# Nanobody substitutions against RraB, trial by trial

A tryptophan near the end of the target chain, set in a strand between two glycines, is the landmark of this site. The target is RraB, the ribonuclease E inhibitor, from the Rhizobium/Agrobacterium group; the binder is a nanobody. All complexes here are computer models, and each outcome is a judgement of those models, not a laboratory measurement.

Target sequence: MDDTFPDDEHGDVLRQMKEQGDDLSAPRDVDFSVVFPDEASAQSFIEIMKTHFDKIRYSKIETLEQPTWDVTATRFMIPSYREITQMEQLLGNAAAEFGGENDGWGCFSVIK

Starting nanobody: EVQLVESGGGLVQAGGSLRLSCVASGIVFSGMYMAWYRQPPGNERDWVATIYRGSTNYADSVKGRFTVSRDNAKNTLYLQMNSLEPEDTATYYCWDRRREIWGQGTLVTVSS

Numbering runs sequentially along each chain, so the nanobody positions are not in an antibody scheme. The landmark is the target's Trp105. Beside it lie a helix carrying Glu9, His10, Val13 and Met17, the strand residues Glu101 to Phe108, and a loop from Ile61 to Thr68. In the starting model, CDR1 runs along the Trp105 strand, CDR2 covers Leu64 and Asp103, and three CDR3 arginines (97, 98 and 99) reach the target's Asp70, Ser33 and Asp31.

## 1. Tyr52Trp + Arg99His

This pair, in CDR2 and CDR3, left predicted affinity about level, so the starting design remained the incumbent. Tyr52 had packed against the target's Leu64 and Asp103; Trp52 kept both, added Val35 and hydrogen-bonded to Asp103. Arg99 had a salt bridge with Asp31 and touched Phe108, and His99 kept only Phe108. The gains at 52 may have offset the lost charge pair, but the trial cannot separate them.

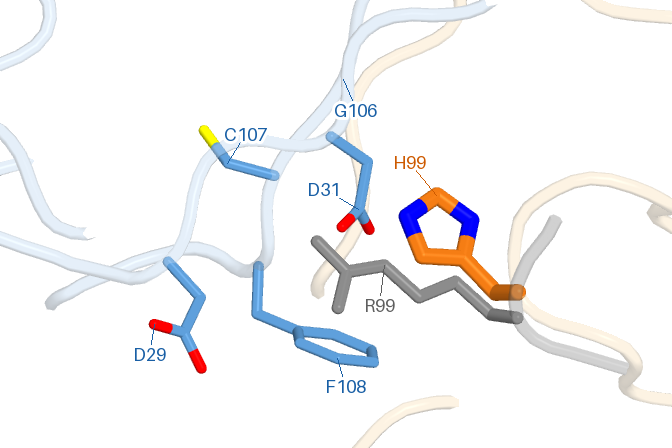
Close-up of Arg99His, with the old side chain gray, the new one orange and target residues including Asp31 and Phe108 blue. Throughout, dashed lines are the polar contacts of just the one model drawn; the text counts only contacts that most of the models share.

## 2. Ser30Phe

With this CDR1 substitution the modelled interaction got far stronger, and the Phe30 design became the incumbent. Ser30 had hydrogen-bonded to the target's Glu9 and touched Trp105. Phe30 gave up the Glu9 hydrogen bond but lay against Glu9, His10, Val13 and Trp105, while the backbone pairing with Trp105 survived. A large aromatic side chain probably suits this partly greasy patch better than a small polar one.

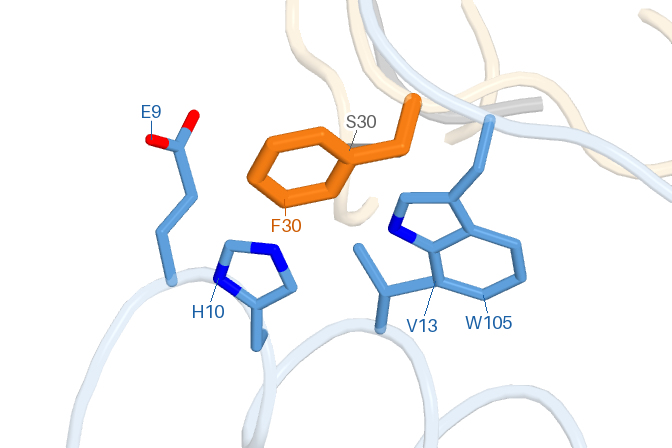
Close-up of Ser30Phe beside the target's Glu9, His10, Val13 and Trp105.

## 3. Val28Thr + Phe30Arg

Both substitutions fell in CDR1, and the design was predicted to bind far worse; the incumbent stayed. Arg30 formed salt bridges with the target's Glu9 and Glu88 but lost His10, Val13, Trp105 and the backbone pairing. Thr28 lost Met17, Trp105 and its own backbone bond to Cys107, touching Val13 instead. New charge pairs apparently did not repay the lost packing, though the two changes are not separable here.

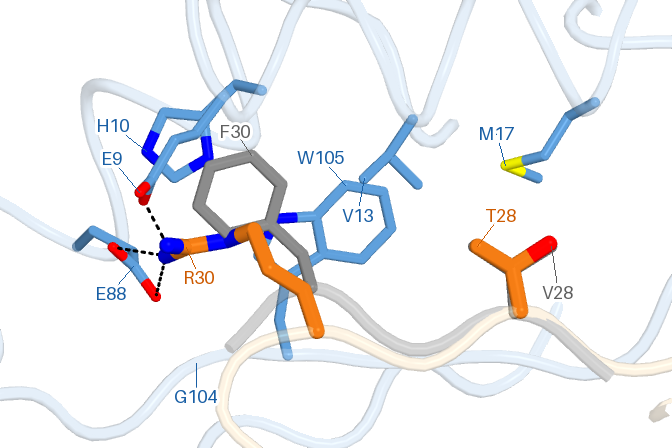
Close-up of Phe30Arg and Val28Thr near the target's Glu9, Val13, Met17, Glu88 and Trp105.

## 4. Met32Gly + Tyr33Thr

The predicted effect of these neighbouring CDR1 substitutions was positive, and the pair was carried forward as the new incumbent. Met32 had packed against the target's Gly104 and Trp105; Gly32 dropped that but kept its backbone pairing with Asp103. Tyr33 lost its hydrogen bond to Thr63, while Thr33 still touched Ile61. Elsewhere, Arg98 regained contact with Asp31 and Thr72. Smaller side chains may simply fit better here, but the contacts do not clearly account for the gain, nor show which change brought it.

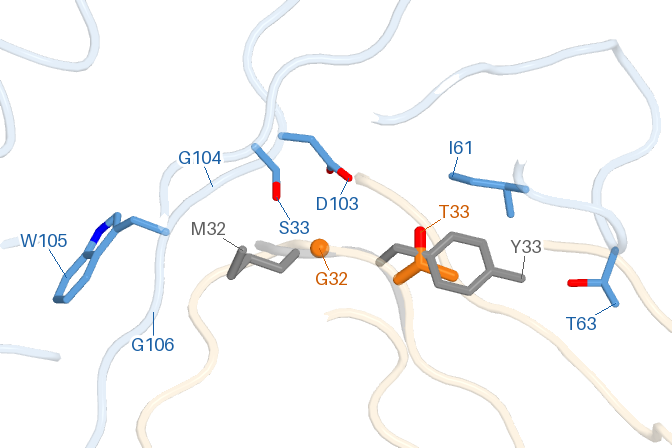
Close-up of Met32Gly and Tyr33Thr near the target's Ile61, Thr63, Asp103 and Trp105.

## 5. Phe30Arg + Asn57Thr

Predicted affinity was far lower with this CDR1 and CDR2 pair, and the incumbent held. Arg30 again found Glu9 on the target, and this time kept Val13, Trp105 and the backbone pairing, losing only His10. Thr57 lost Asn57's hydrogen bond to the backbone of Thr63 and its contact with Glu65, keeping Leu64. Swapping an aromatic ring for a charged chain may have cost more than the salt bridge returned, but Asn57Thr could share the blame.

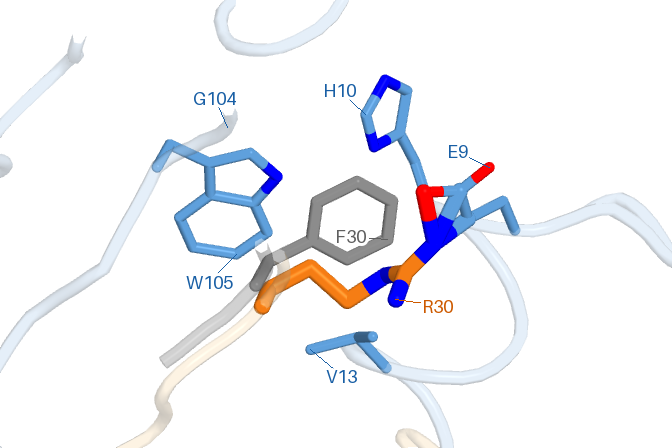
Close-up of Phe30Arg beside the target's Glu9, His10, Val13, Gly104 and Trp105.

## 6. Tyr52Arg + Asn57Arg

Two arginines in CDR2 produced no real change in predicted binding, so the incumbent was kept. Arg52 formed salt bridges with the target's Glu101 and Asp103 and still touched Val35 and Leu64, though not Thr68. Arg57 lost the hydrogen bond to the Thr63 backbone but stayed against Leu64 and Glu65. Opposite charges suit position 52, and that benefit may have been cancelled by the loss at 57.

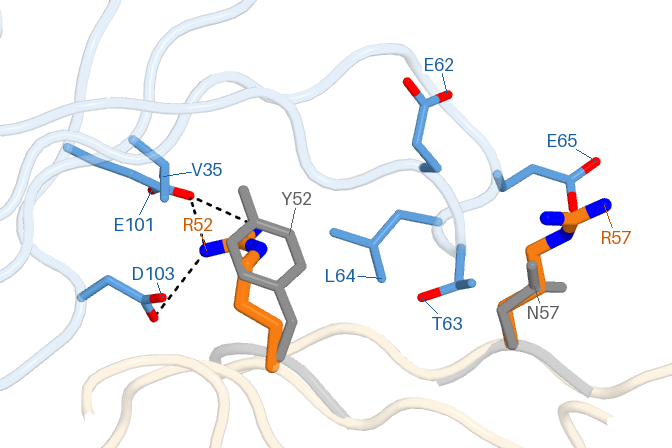
Close-up of Tyr52Arg and Asn57Arg near the target's Leu64, Glu65, Glu101 and Asp103.

## 7. Thr33Arg + Arg97Lys

The modelled interaction got weaker with this CDR1 and CDR3 pair, and the incumbent stayed in place. Thr33 had rested on the target's Ile61; Arg33 lost it and only grazed Val35, Leu64, Thr68 and Asp103. Lys97 kept the salt bridge with Asp70 and the contact with Ile61, but not the hydrogen bonds to Ser59 and the Lys60 backbone. Lysine keeps the charge but has fewer hydrogen-bonding groups than arginine, a plausible part of the loss.

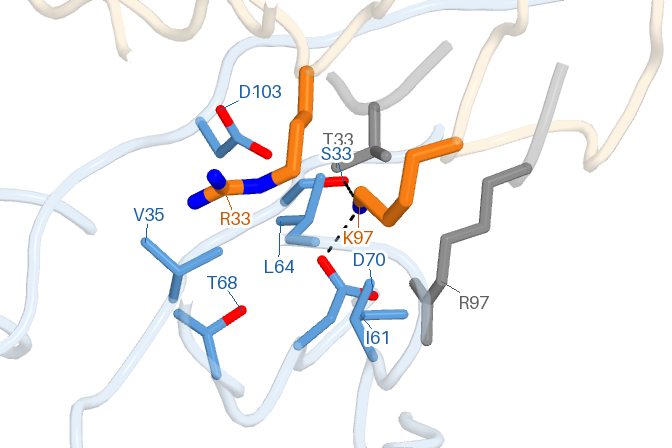
Close-up of Arg97Lys and Thr33Arg near the target's Val35, Ile61, Leu64 and Asp70.

## 8. Phe30Ser + Thr33Tyr

This CDR1 pair returned both positions to their starting residues, and it was predicted to bind far worse than the incumbent, which remained. Ser30 had only loose contact with the target's Glu9, Gly104 and Trp105, and the backbone pairing with Trp105 was gone. Tyr33 packed against Ile61 and Leu64 and hydrogen-bonded to Thr63. Those contacts at 33 evidently did not make up for losing the aromatic ring at 30.

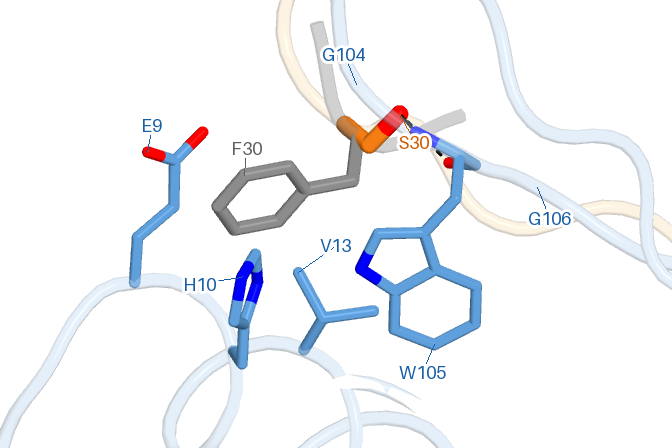
Close-up of Phe30Ser beside the target's Glu9, His10, Val13 and Trp105.

## 9. Val28Ser + Arg97Asn

For this CDR1 and CDR3 pair the predicted effect was negative, and the incumbent was retained. Ser28 kept the target's Met17 and the backbone pairing with Cys107 but lost Trp105. Asn97 replaced the salt bridge to Asp70 with a hydrogen bond and lost Ser59 and the Lys60 backbone. Less greasy surface at 28 and a missing charge at 97 could each have contributed.

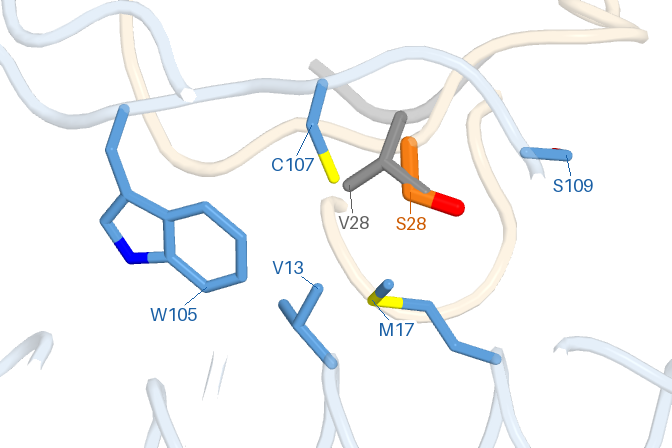
Close-up of Val28Ser beside the target's Met17, Trp105 and Cys107.

## 10. Val28Ile

Predicted affinity barely moved with this CDR1 substitution, and the incumbent was unchanged. Ile28 kept everything Val28 had, namely the target's Met17 and Trp105 plus the backbone pairing with Cys107, and added side-chain contact with Cys107. The two are similar greasy side chains, which probably explains the tie.

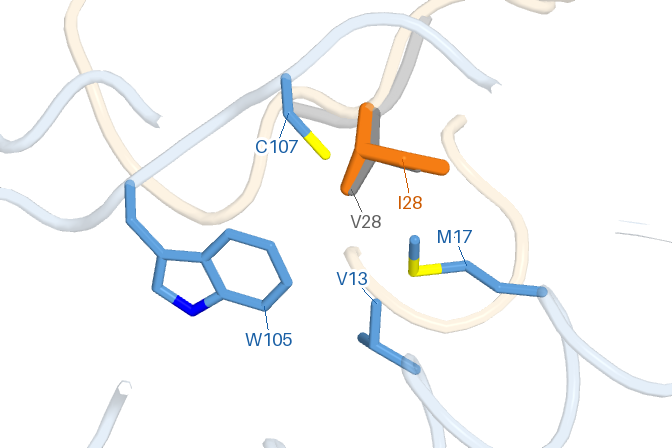
Close-up of Val28Ile beside the target's Val13, Met17, Trp105 and Cys107.

## 11. Phe30Ser + Arg97Phe

Joining CDR1 and CDR3 changes, this design was predicted to bind far worse, and the incumbent stood. Ser30 hydrogen-bonded to the target's Glu9 and kept Trp105, but lost His10 and Val13. Phe97 kept only Ile61, giving up the salt bridge with Asp70 and the hydrogen bonds to Ser59 and Lys60. An uncharged ring cannot pair with Asp70, a likely cost on top of whatever was lost at 30.

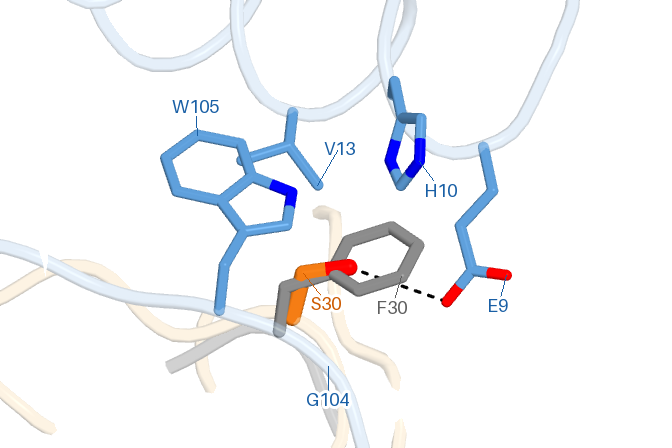
Close-up of Phe30Ser beside the target's Glu9, His10, Val13, Gly104 and Trp105.

## 12. Phe30Ser

Tested alone in CDR1, this substitution weakened the modelled interaction plainly, and the incumbent held. Ser30 made the same contacts as in the previous trial: a hydrogen bond to the target's Glu9, and Trp105 through both packing and backbone. His10 and Val13 were again lost. This isolates a preference for Phe30. Since the drop was smaller than with Arg97Phe alongside, that second change probably did harm of its own.

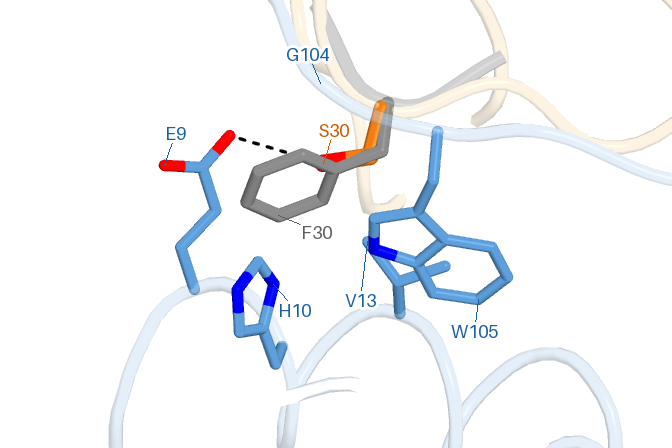
Close-up of Phe30Ser, on its own, beside the target's Glu9, His10, Val13 and Trp105.

## 13. Gly32Tyr

Predicted affinity was lower with tyrosine at this CDR1 position, and the incumbent was kept. Gly32 had bonded to the target's Asp103 through its backbone. Tyr32 lost those bonds, though its ring packed against Ser33, Trp105 and Gly106. Arg97 also lost its hydrogen bond to the Lys60 backbone. A bulky side chain seems to disturb the close backbone approach that glycine allows.

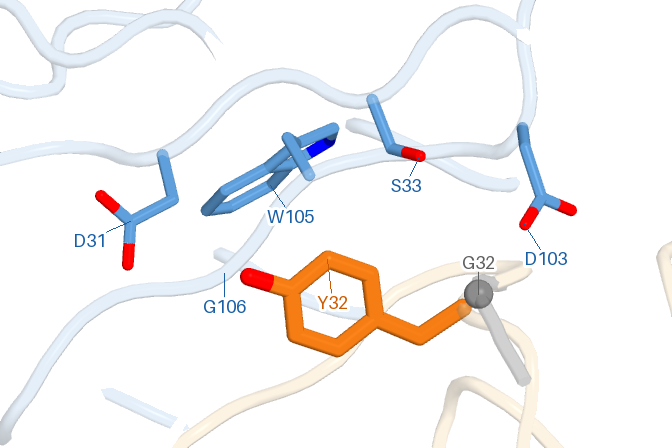
Close-up of Gly32Tyr beside the target's Ser33, Asp103, Trp105 and Gly106.

## 14. Arg99Tyr

This CDR3 substitution was predicted to bind better, and the Tyr99 design became the incumbent. Arg99 had paired with the target's Asp31 and touched Phe108. Tyr99 exchanged the salt bridge for a hydrogen bond to Asp31, packed against Gly106, Cys107 and Phe108, and hydrogen-bonded to the backbone of Gly106 and Cys107. An aromatic side chain with a polar hydroxyl probably suits this mixed surface, even though Arg53 lost its salt bridge with Glu101.

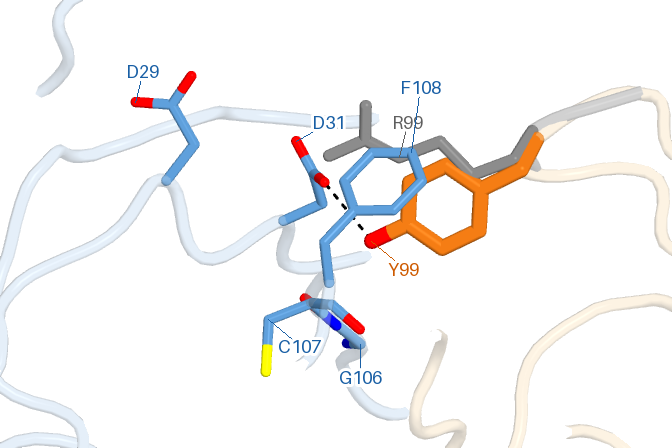
Close-up of Arg99Tyr beside the target's Asp31, Gly106, Cys107 and Phe108.

## 15. Ile27Tyr + Tyr52Arg

The predicted effect of this CDR1 and CDR2 pair was positive, making it the new incumbent. Tyr27 stayed on the target's Phe108, and its backbone gained a hydrogen bond to Ser109. Arg52 kept Leu64 and Asp103, added Val35, and formed salt bridges with Glu101 and Asp103. Placing positive charge beside two acids is a reasonable explanation, but the share due to Tyr27 is unknown.

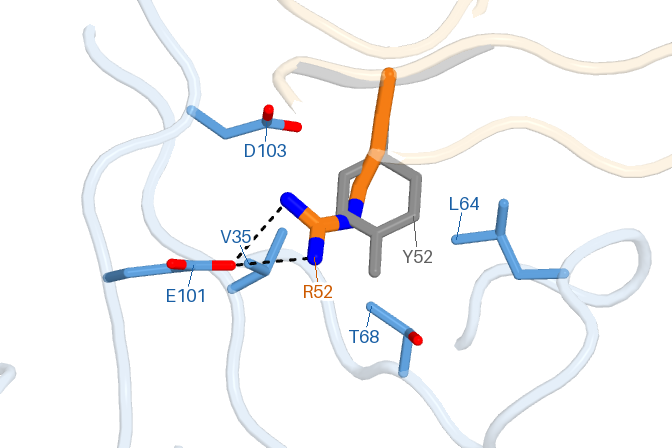
Close-up of Tyr52Arg beside the target's Val35, Leu64, Glu101 and Asp103.

## 16. Arg97Tyr

Predicted binding stayed about level after this CDR3 substitution, so the incumbent did too. Tyr97 kept the target's Ile61 and hydrogen-bonded to Thr63, but lost the salt bridge with Asp70 and the hydrogen bonds to Ser59 and Lys60. Arg52 also lost its salt bridge with Asp103. Contacts alone would suggest a decline, and they do not explain the tie.

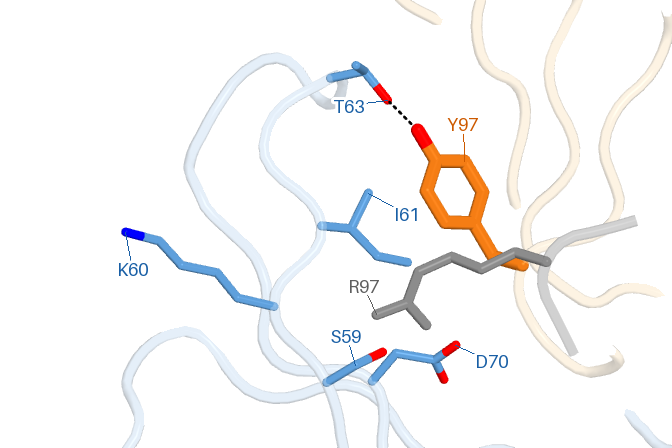
Close-up of Arg97Tyr beside the target's Ser59, Lys60, Ile61, Thr63 and Asp70.

## 17. Gly26Leu + Ser55Leu

Neither a gain nor a loss of note was predicted for this CDR1 and CDR2 pair, and the incumbent remained. Leu26 kept the backbone bonds to the target's Ser109. Ser55 had only brushed Leu64, and Leu55 had no lasting contact. With so little side-chain involvement at either position, a small effect is unsurprising.

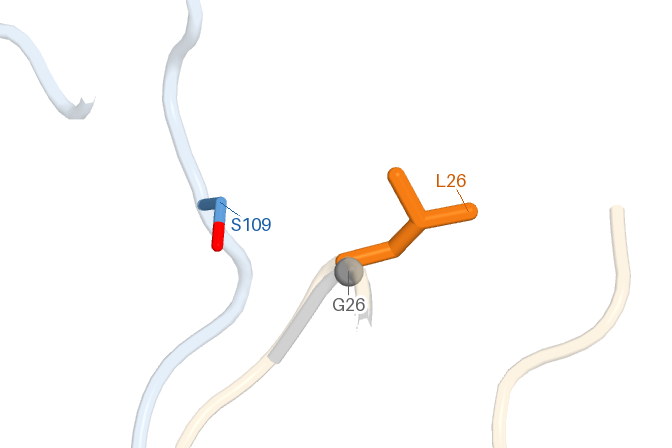
Close-up of Gly26Leu beside the target's Ser109.

## 18. Ser55Leu + Tyr99Leu

The modelled interaction was about as strong with this CDR2 and CDR3 pair, and the incumbent stayed. Leu55 again found no lasting contact. Leu99 kept the target's Phe108 but lost Asp31, Gly106 and the backbone hydrogen bonds. Meanwhile Arg98 formed a salt bridge with Asp31, which may have compensated.

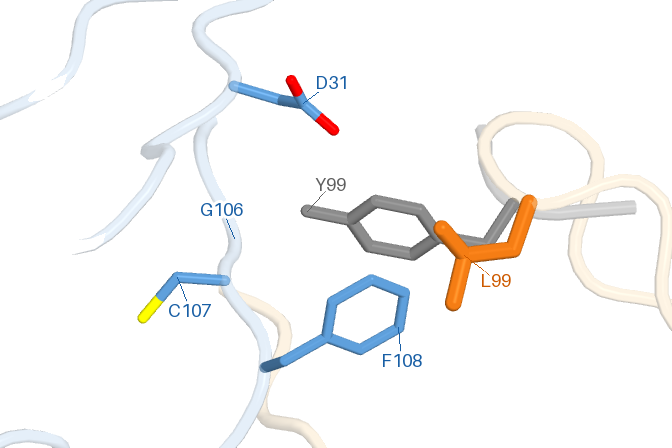
Close-up of Tyr99Leu beside the target's Asp31, Gly106, Cys107 and Phe108.

## 19. Ser55His

Predicted affinity was essentially unchanged by this CDR2 substitution, and the incumbent was not replaced. Ser55's faint contact with the target's Leu64 became an equally faint one with Glu101. The position appears too peripheral for the swap to matter much.

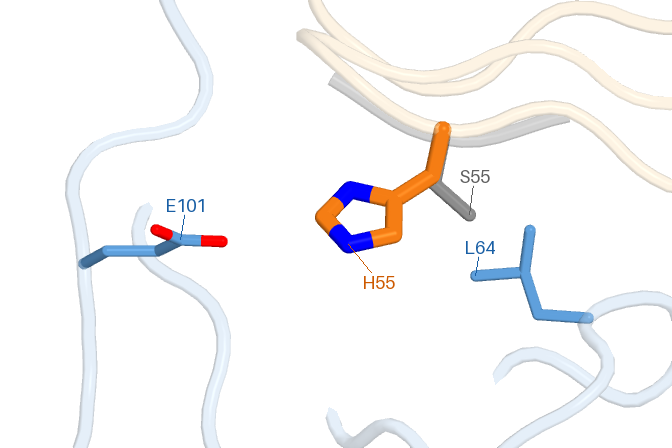
Close-up of Ser55His beside the target's Leu64 and Glu101.

## The final design

The overall best is the design from trial 15, predicted to bind far better than the start. It carries Ile27Tyr, Ser30Phe, Met32Gly, Tyr33Thr, Tyr52Arg and Arg99Tyr.

Final nanobody: EVQLVESGGGLVQAGGSLRLSCVASGYVFFGGTMAWYRQPPGNERDWVATIRRGSTNYADSVKGRFTVSRDNAKNTLYLQMNSLEPEDTATYYCWDRRYEIWGQGTLVTVSS

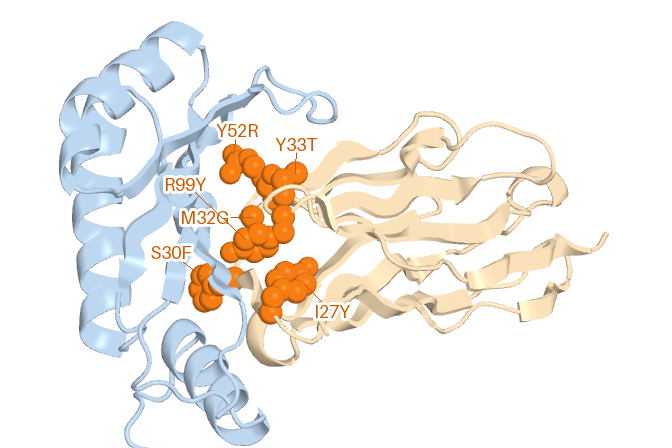
The whole final complex, target pale blue and binder pale orange, with side chains that differ from the start as orange spheres.

## What this target wants from a binder

The predictions most clearly favor a large aromatic at binder position 30, against the target's His10, Val13 and Trp105. Serine there was worse by itself, and arginine appeared only in pairs that fared far worse. Position 28 favors a greasy side chain: valine and isoleucine were equivalent, while threonine and serine appeared only in losing pairs.

At position 32, glycine is favored over tyrosine, apparently because it keeps the backbone close to Asp103. Threonine at 33 came in with that glycine, so its own value is unproven. Tyrosine at 99 beat arginine directly, although leucine, paired with a change at 55, held level.

Position 52 tolerates aromatics, and arginine suits the acidic Glu101 and Asp103, but its benefit was never isolated. Arginine at 97 has a sensible partner in Asp70, and lysine, asparagine and phenylalanine all came in losing pairs; tyrosine nevertheless matched it, so the charge is not strictly required. Positions 26 and 55 offered little to gain.

What to avoid, on these predictions, is trading the aromatic contact near Trp105 for polarity or charge, or putting bulk at position 32.